A binder for this site on a heme-binding protein from Pseudomonadota has to satisfy two kinds of chemistry at once. An exposed strand offers backbone groups that need hydrogen-bond partners, while the helix beside it presents nonpolar side chains bordered by polar and charged ones. All structures and binding effects described here are computed rather than measured, and they may be mistaken.

Target sequence: MAETEQFLKLTHEGALTALNAGITKAAEMNQPQCISIVDNGGNLLAFIRMNGAFHMSMETSIRKARTAACYGDPSGGLMEGVDIKLAIGTDGQRINLPGGLPIIVDGHCIGGVGVGSGTGEQDREVAAAAIAAIPSSMSF

Starting minibinder, 71 residues: SDDEVEYRIGGVVYIFSIVVKDGRRYLYVEIRPEDDDDPVEILINITEQESDEPTDEDIKFLNDFVKKLKL

Structure prediction before any mutation:
Amino acid sequence: MAETEQFLKLTHEGALTALNAGITKAAEMNQPQCISIVDNGGNLLAFIRMNGAFHMSMETSIRKARTAACYGDPSGGLMEGVDIKLAIGTDGQRINLPGGLPIIVDGHCIGGVGVGSGTGEQDREVAAAAIAAIPSSMSF
Amino acid sequence: SDDEVEYRIGGVVYIFSIVVKDGRRYLYVEIRPEDDDDPVEILINITEQESDEPTDEDIKFLNDFVKKLKL
């Protein structure tokens, strides 16, 4: 095993592309959203609060994105009990709520998308539209 | 930030400022359509950019978004 390896990095341009696609989907649904795009370390790359979206979803969209990027899986799928331990262990910075999807390209988790202010299903649909805008991203 | 820059284009007010959080630089954009108290809020990570000014890509994204508001 080598001590280092090359990796893929999601750029802010890619994040804006994903964000724009999420905004388009939310608008088509007539559902204002908060949409957050993070890198593989959970650092915010791009964010929007559409007018009409809940201010609390500014916080939860980011944390859903971080959760998905951290695990490489959709947020909201953790077992009961594990979910609260995760929240406590990460000082509330990772949460077990649906609406987050990882961005996976060529086997690399390069980031995540998190969406709030809709139903869990609406949030997931917007997140799916966002990641689909990234070339070669895995579908969920 | 105390270095806010305000633009008004076709009745839409843009307020740009730089926000630093956890060692990262963000372009903060507040977009206020006329007669609306609930502005759109956008953050764009610009940590790796040489300038605090928006890039051409940032401007394109913002312009495309404003057009959507008009549809």

In the starting model, the binder's fourth strand pairs with the target strand, the backbones of binder E41, L43 and N45 bonding to target R49, F47 and L45, respectively. The binder's helix lays F61 against target L16, L19, N20 and I23. Each mutant is made from the running best, initially this design, and compared with it.

The E41G change is predicted to hurt badly. Binder E41 holds target R49 through both its backbone and a salt bridge, whereas the glycine mutant cannot be placed reliably on the target. Glycine removes the charge and probably also loosens the pairing strand.

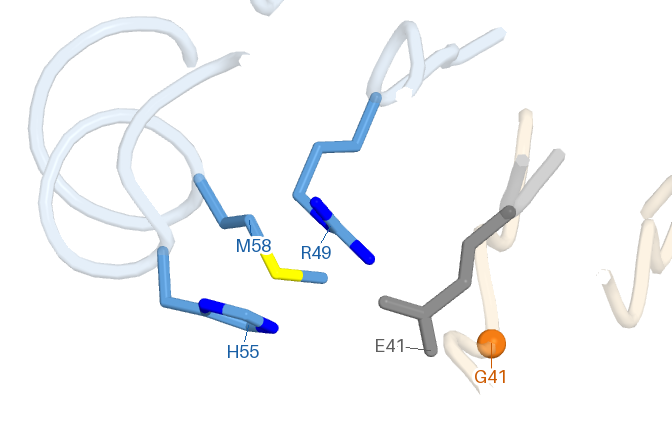
E41G is laid onto the earlier design's pose near target R49, H55 and M58, with the old side chain in gray, the new residue in orange and target residues in blue. Dashes in these pictures mark polar contacts in a single prediction; the text follows the consensus of the predictions, so the two can differ.

Predicted affinity after D58E stands far above that of the running best. In the binder's helix, D58 only grazes target H12 and L16, while E58 rests against H12 and hydrogen bonds to it. The extra methylene likely lets the same carboxylate reach the imidazole ring. Although binder E57 now lies near the like charge of target E13, this mutant becomes the running best.

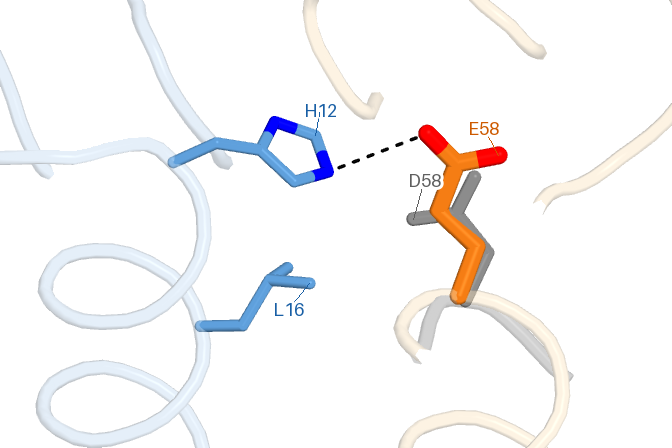
D58E is shown with target H12 and L16.

As a result of E41V/N45L, much of the computed affinity is lost. Both strand positions keep their backbone pairing, but valine cannot form the salt bridge to target R49, and leucine lacks the amide that bonds to the backbone of target L44. The hydrogen bonds from binder positions 45 and 58 to target H12 also disappear. This pair does not reveal how the cost divides between the substitutions.

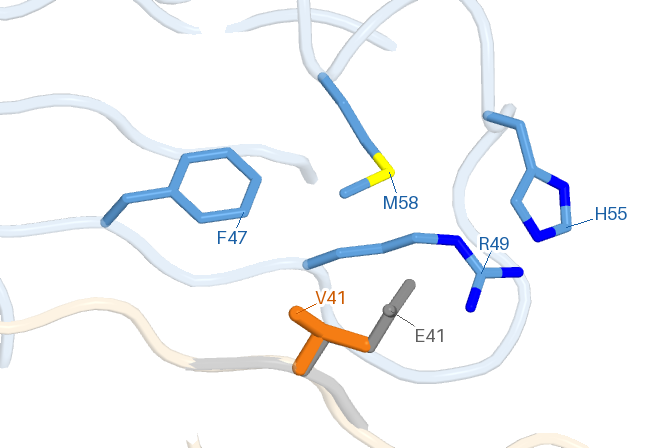
E41V, from the E41V/N45L mutant, is shown with target F47, R49, H55 and M58.

N45Y is expected to leave the binder holding the target far less tightly. Binder N45 fits against target L45 and bonds to the backbone of target L44; with tyrosine, no dependable bound arrangement emerges. The ring may be too large for a position suited to a compact amide.

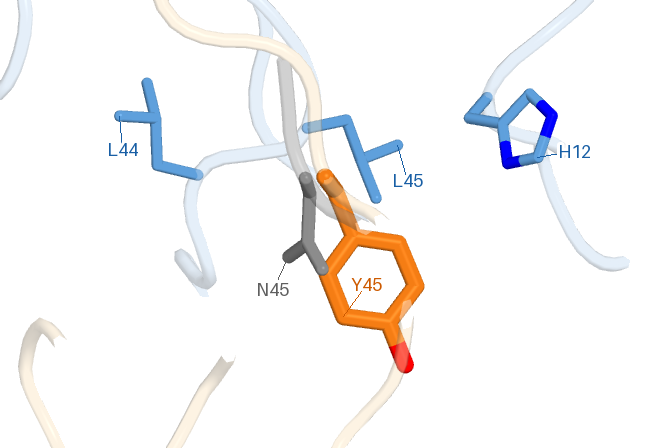
N45Y is shown with target H12, L44 and L45.

The V40S mutant is modelled as less able to bind the target. At the start of the binder's pairing strand, V40 lies against target I48 and N51. Serine instead touches target M50 and bonds to the N51 backbone. Other contacts shift too, with binder K21 gaining a salt bridge to target E59 and binder N45 losing its bond to target L44. The new polar contacts apparently do not repay these losses, including the nonpolar cover on I48.

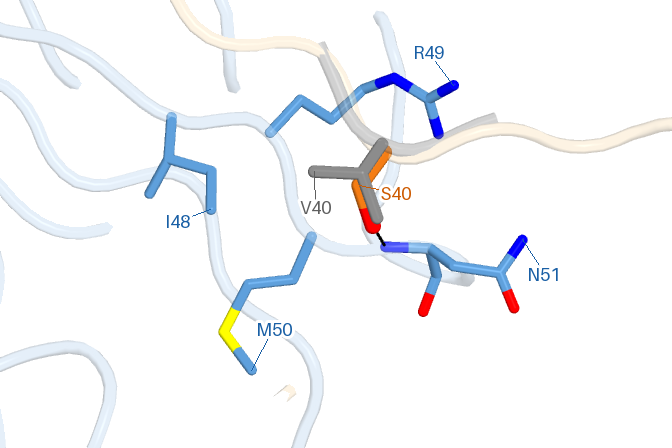
V40S is shown with target I48, R49, M50 and N51.

In the prediction, the Y26T change does severe harm. From the binder's third strand, Y26 reaches across to cover target L44 and hydrogen bond to its backbone. The mutant has no well-defined placement, plausibly because threonine, despite its hydroxyl, is too short to do either job.

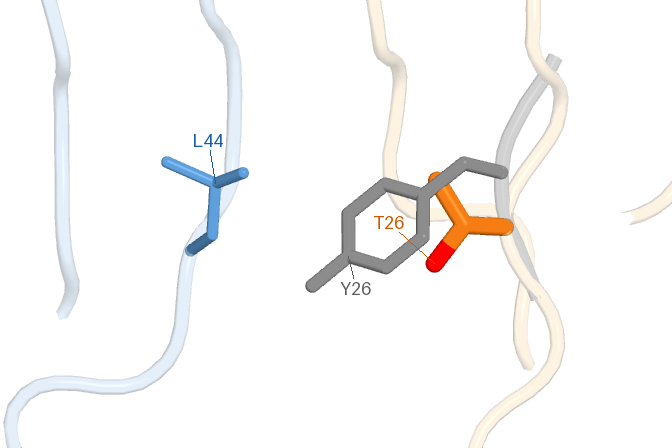
Y26T is shown with target L44.

Computed affinity after I42T falls far below that of the running best. Binder I42, within the pairing strand, sits against target I48, and the threonine mutant yields no trustworthy complex. Threonine retains the branching that suits a strand, so the loss likely reflects its smaller size and its polarity opposite a hydrocarbon side chain.

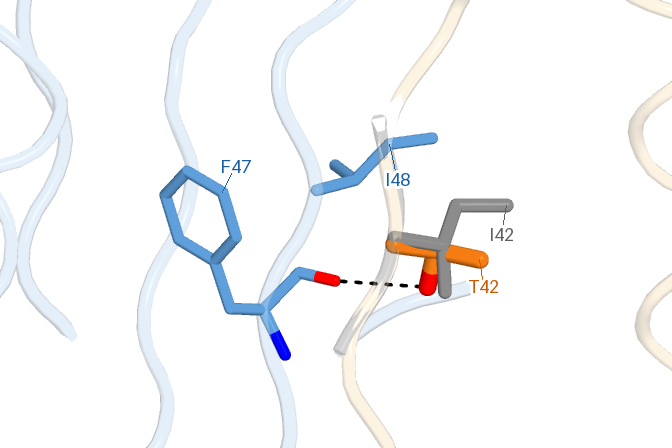
I42T is shown with target F47 and I48.

With R24Q/I44M, predicted affinity toward the target is gained. On the binder's third strand, glutamine gives up the arginine's hydrogen bond to target N43 and most of that contact. On the pairing strand, methionine meets target L16 as isoleucine does, and binder Q49 acquires a hydrogen bond to target H12. The flexible methionine may fit more comfortably, but neither substitution can be credited alone. Both are carried forward in the running best.

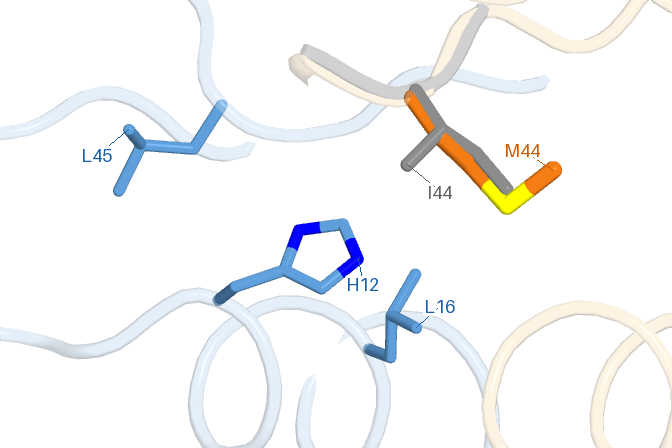
I44M, from the R24Q/I44M mutant, is shown with target H12, L16 and L45.

According to the model, D38Y leaves the binder attached less tightly. Binder D38, in the loop before the pairing strand, forms a salt bridge with target R49 and bonds to the backbone of target G52. Tyrosine lies against target R49, N51 and G52 and hydrogen bonds to R49, but loses both of those aspartate interactions; binder Q49 also releases target H12. Broader contact seems a poor exchange for a complementary charge.

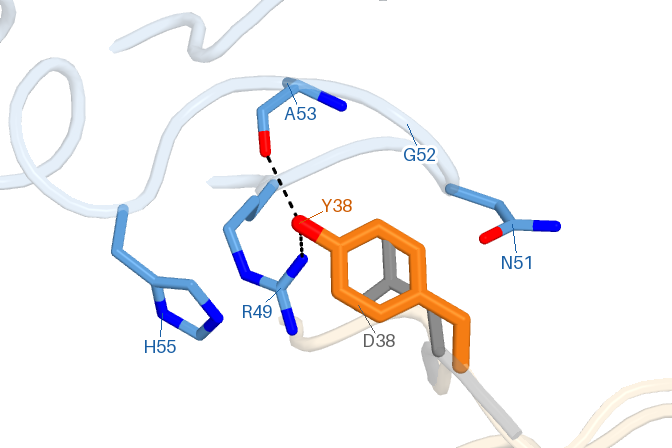
D38Y is shown with target R49, N51, G52, A53 and H55.

The N45S mutant is predicted to be far less able to bind. Serine preserves the strand pairing, but its side chain bonds to the backbone of target L45 instead of L44. The bonds from binder positions 45 and 49 to target H12 vanish, as does the salt bridge from binder E48 to target K9, and new salt bridges elsewhere do not compensate. Together with the leucine and tyrosine mutants, this suggests that both the length and the amide of asparagine matter.

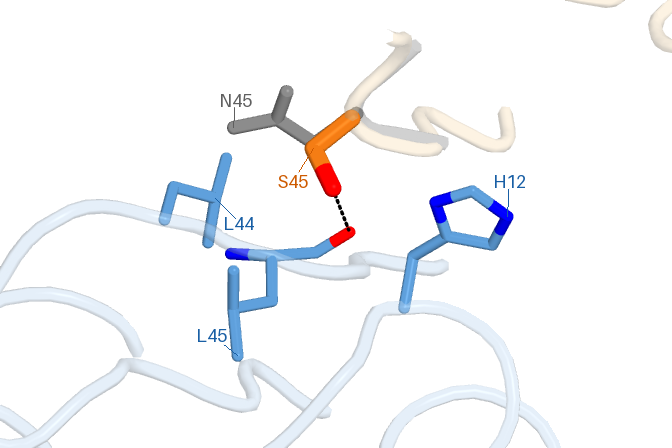
N45S is shown with target H12, L44 and L45.

The L43F/M44W change hurts modelled binding greatly. Binder L43 pairs with and leans on target F47, and binder M44 contacts target L16. With both enlarged, the binder's position on the target becomes uncertain. Crowding may keep the strands apart, though either ring could be responsible.

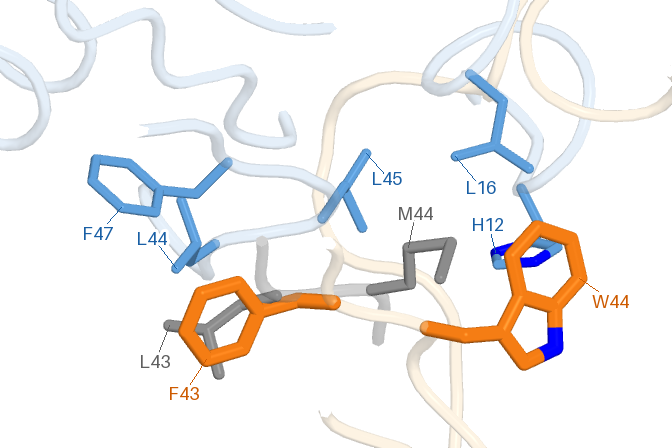
L43F/M44W is laid onto the earlier design's pose, with target H12, L16, L44, L45 and F47.

Expected affinity after E41V alone stands below that of the running best. The backbone pairing with target R49 survives, but the salt bridge is gone, along with the bond from binder Q49 to target H12. The penalty is milder than for glycine, albeit in a different background, perhaps because valine still supports a strand while lacking the charge.

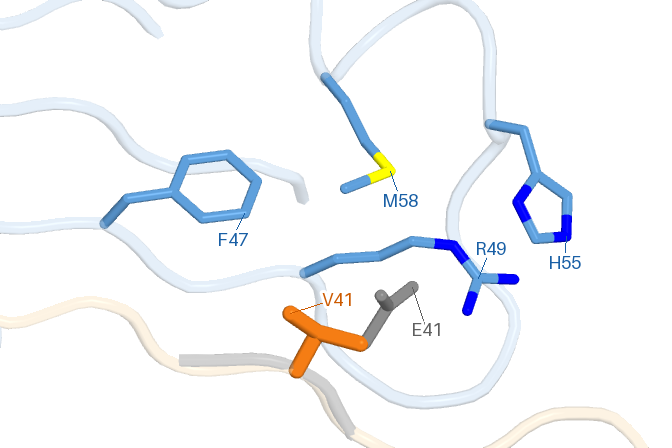
E41V is shown with target F47, R49, H55 and M58.

As a result of F65V, the binder gains computed affinity. F65, in the binder's helix, presses against target I23 and I48, which valine scarcely reaches. The contacts do not explain why less packing helps. F65V joins the running best.

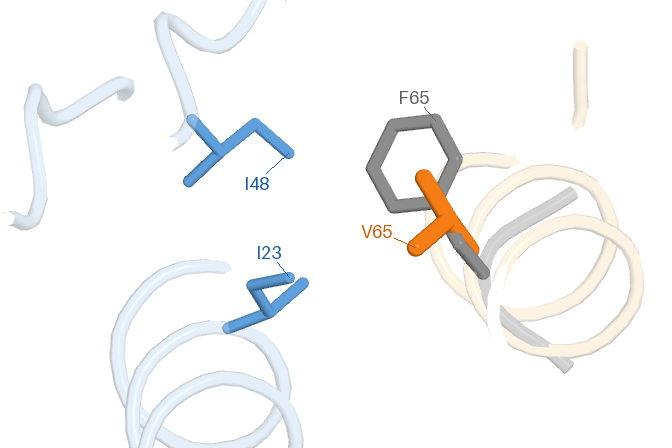
F65V is shown with target I23 and I48.

E41D is expected to leave the binder holding the target about as tightly. Aspartate makes less close contact with target R49 but keeps the salt bridge and backbone pairing, which suggests that charge matters more than length here. The running best retains E41.

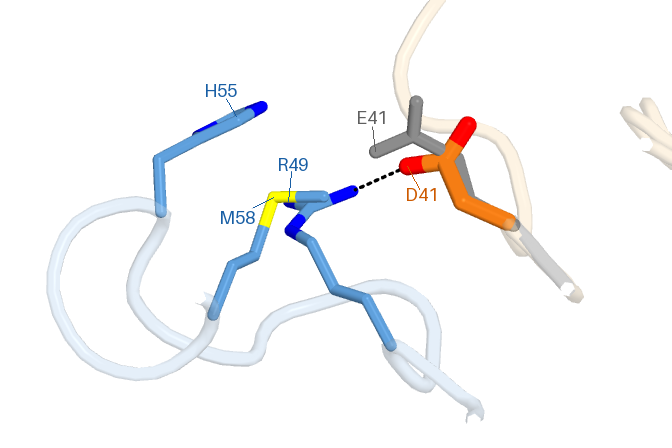
E41D is shown with target R49, H55 and M58.

The E57D mutant is modelled as roughly as able to bind as the running best. The shorter side chain on the binder's helix no longer rests on target E13 and L16, yet its charge stays near E13. That packing apparently contributes little, and the substitution is not kept.

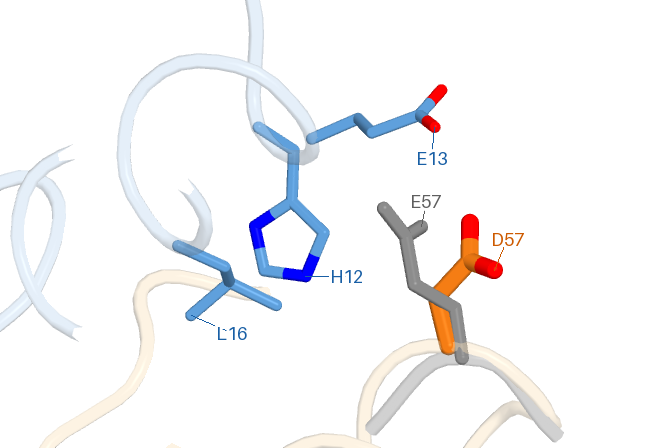
E57D is shown with target H12, E13 and L16.

The P39A/E41A change is predicted to hurt sharply. Binder position 41 now pairs with target L45 and F47 instead of R49, and position 39 leaves R49 for glancing contact with target H12 and L45. Binder D38 loses its hold on target R49, N51 and G52. The strand appears to have slipped out of register, possibly for lack of an acid at position 41, though the pair alone cannot establish this.

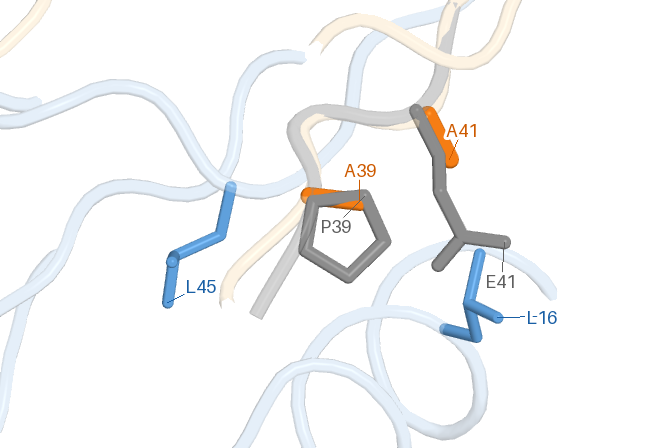
P39A/E41A is shown with target L16 and L45, with the old binder laid onto the new pose.

Predicted affinity after P39A alone is about level with that of the running best. Alanine keeps this loop position's backbone bond to target R49, and the bond from binder Q49 to target H12 is lost at no evident cost. The harm in P39A/E41A therefore probably stems from E41A, alone or in combination. The running best retains P39.

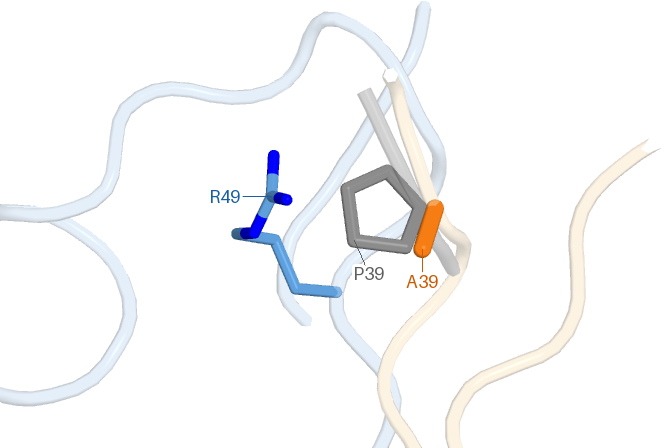
P39A is shown with target R49.

The best design overall is R24Q/I44M/D58E/F65V, which has a confidently modelled interface and is predicted to bind far better than the start.

Its sequence: SDDEVEYRIGGVVYIFSIVVKDGQRYLYVEIRPEDDDDPVEILMNITEQESDEPTDEEIKFLNDVVKKLKL

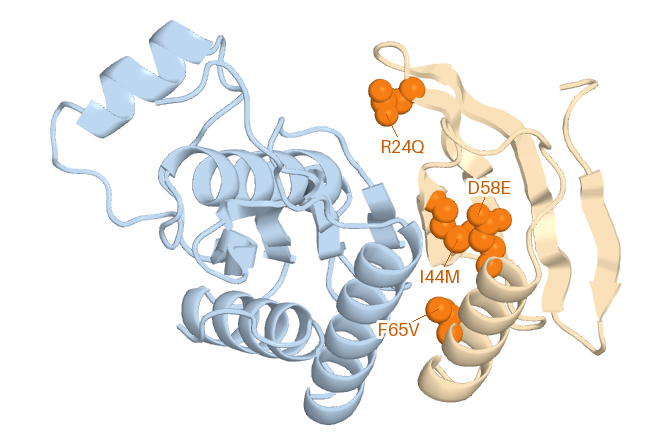
The whole final complex is shown with the target in pale blue, the binder in pale orange and the side chains that differ from the start as orange spheres.

Against this target, the predictions favor a binder strand paired in register with target L45, F47 and R49 and secured by polar side chains at both ends. At one end, acids face target R49, with aspartate at binder position 38 and either glutamate or aspartate at 41. At the other, binder N45 and Y26 bond to the backbone of target L44. Between them, the favored binder residues are nonpolar and moderate in size: V40 and I42 against target I48, L43 against target F47, and M44, tested only alongside Q24, against target L16.

On the binder's helix, the predictions favor glutamate at 58 to reach target H12 and valine over phenylalanine at 65, while F61 covers the target helix but is untested. Binder positions 39 and 57 tolerate alanine and aspartate, respectively. The predictions disfavor removing either acid near target R49, making binder position 40 or 42 polar, shortening Y26, replacing N45, or placing aromatic rings at 43 and 44 together.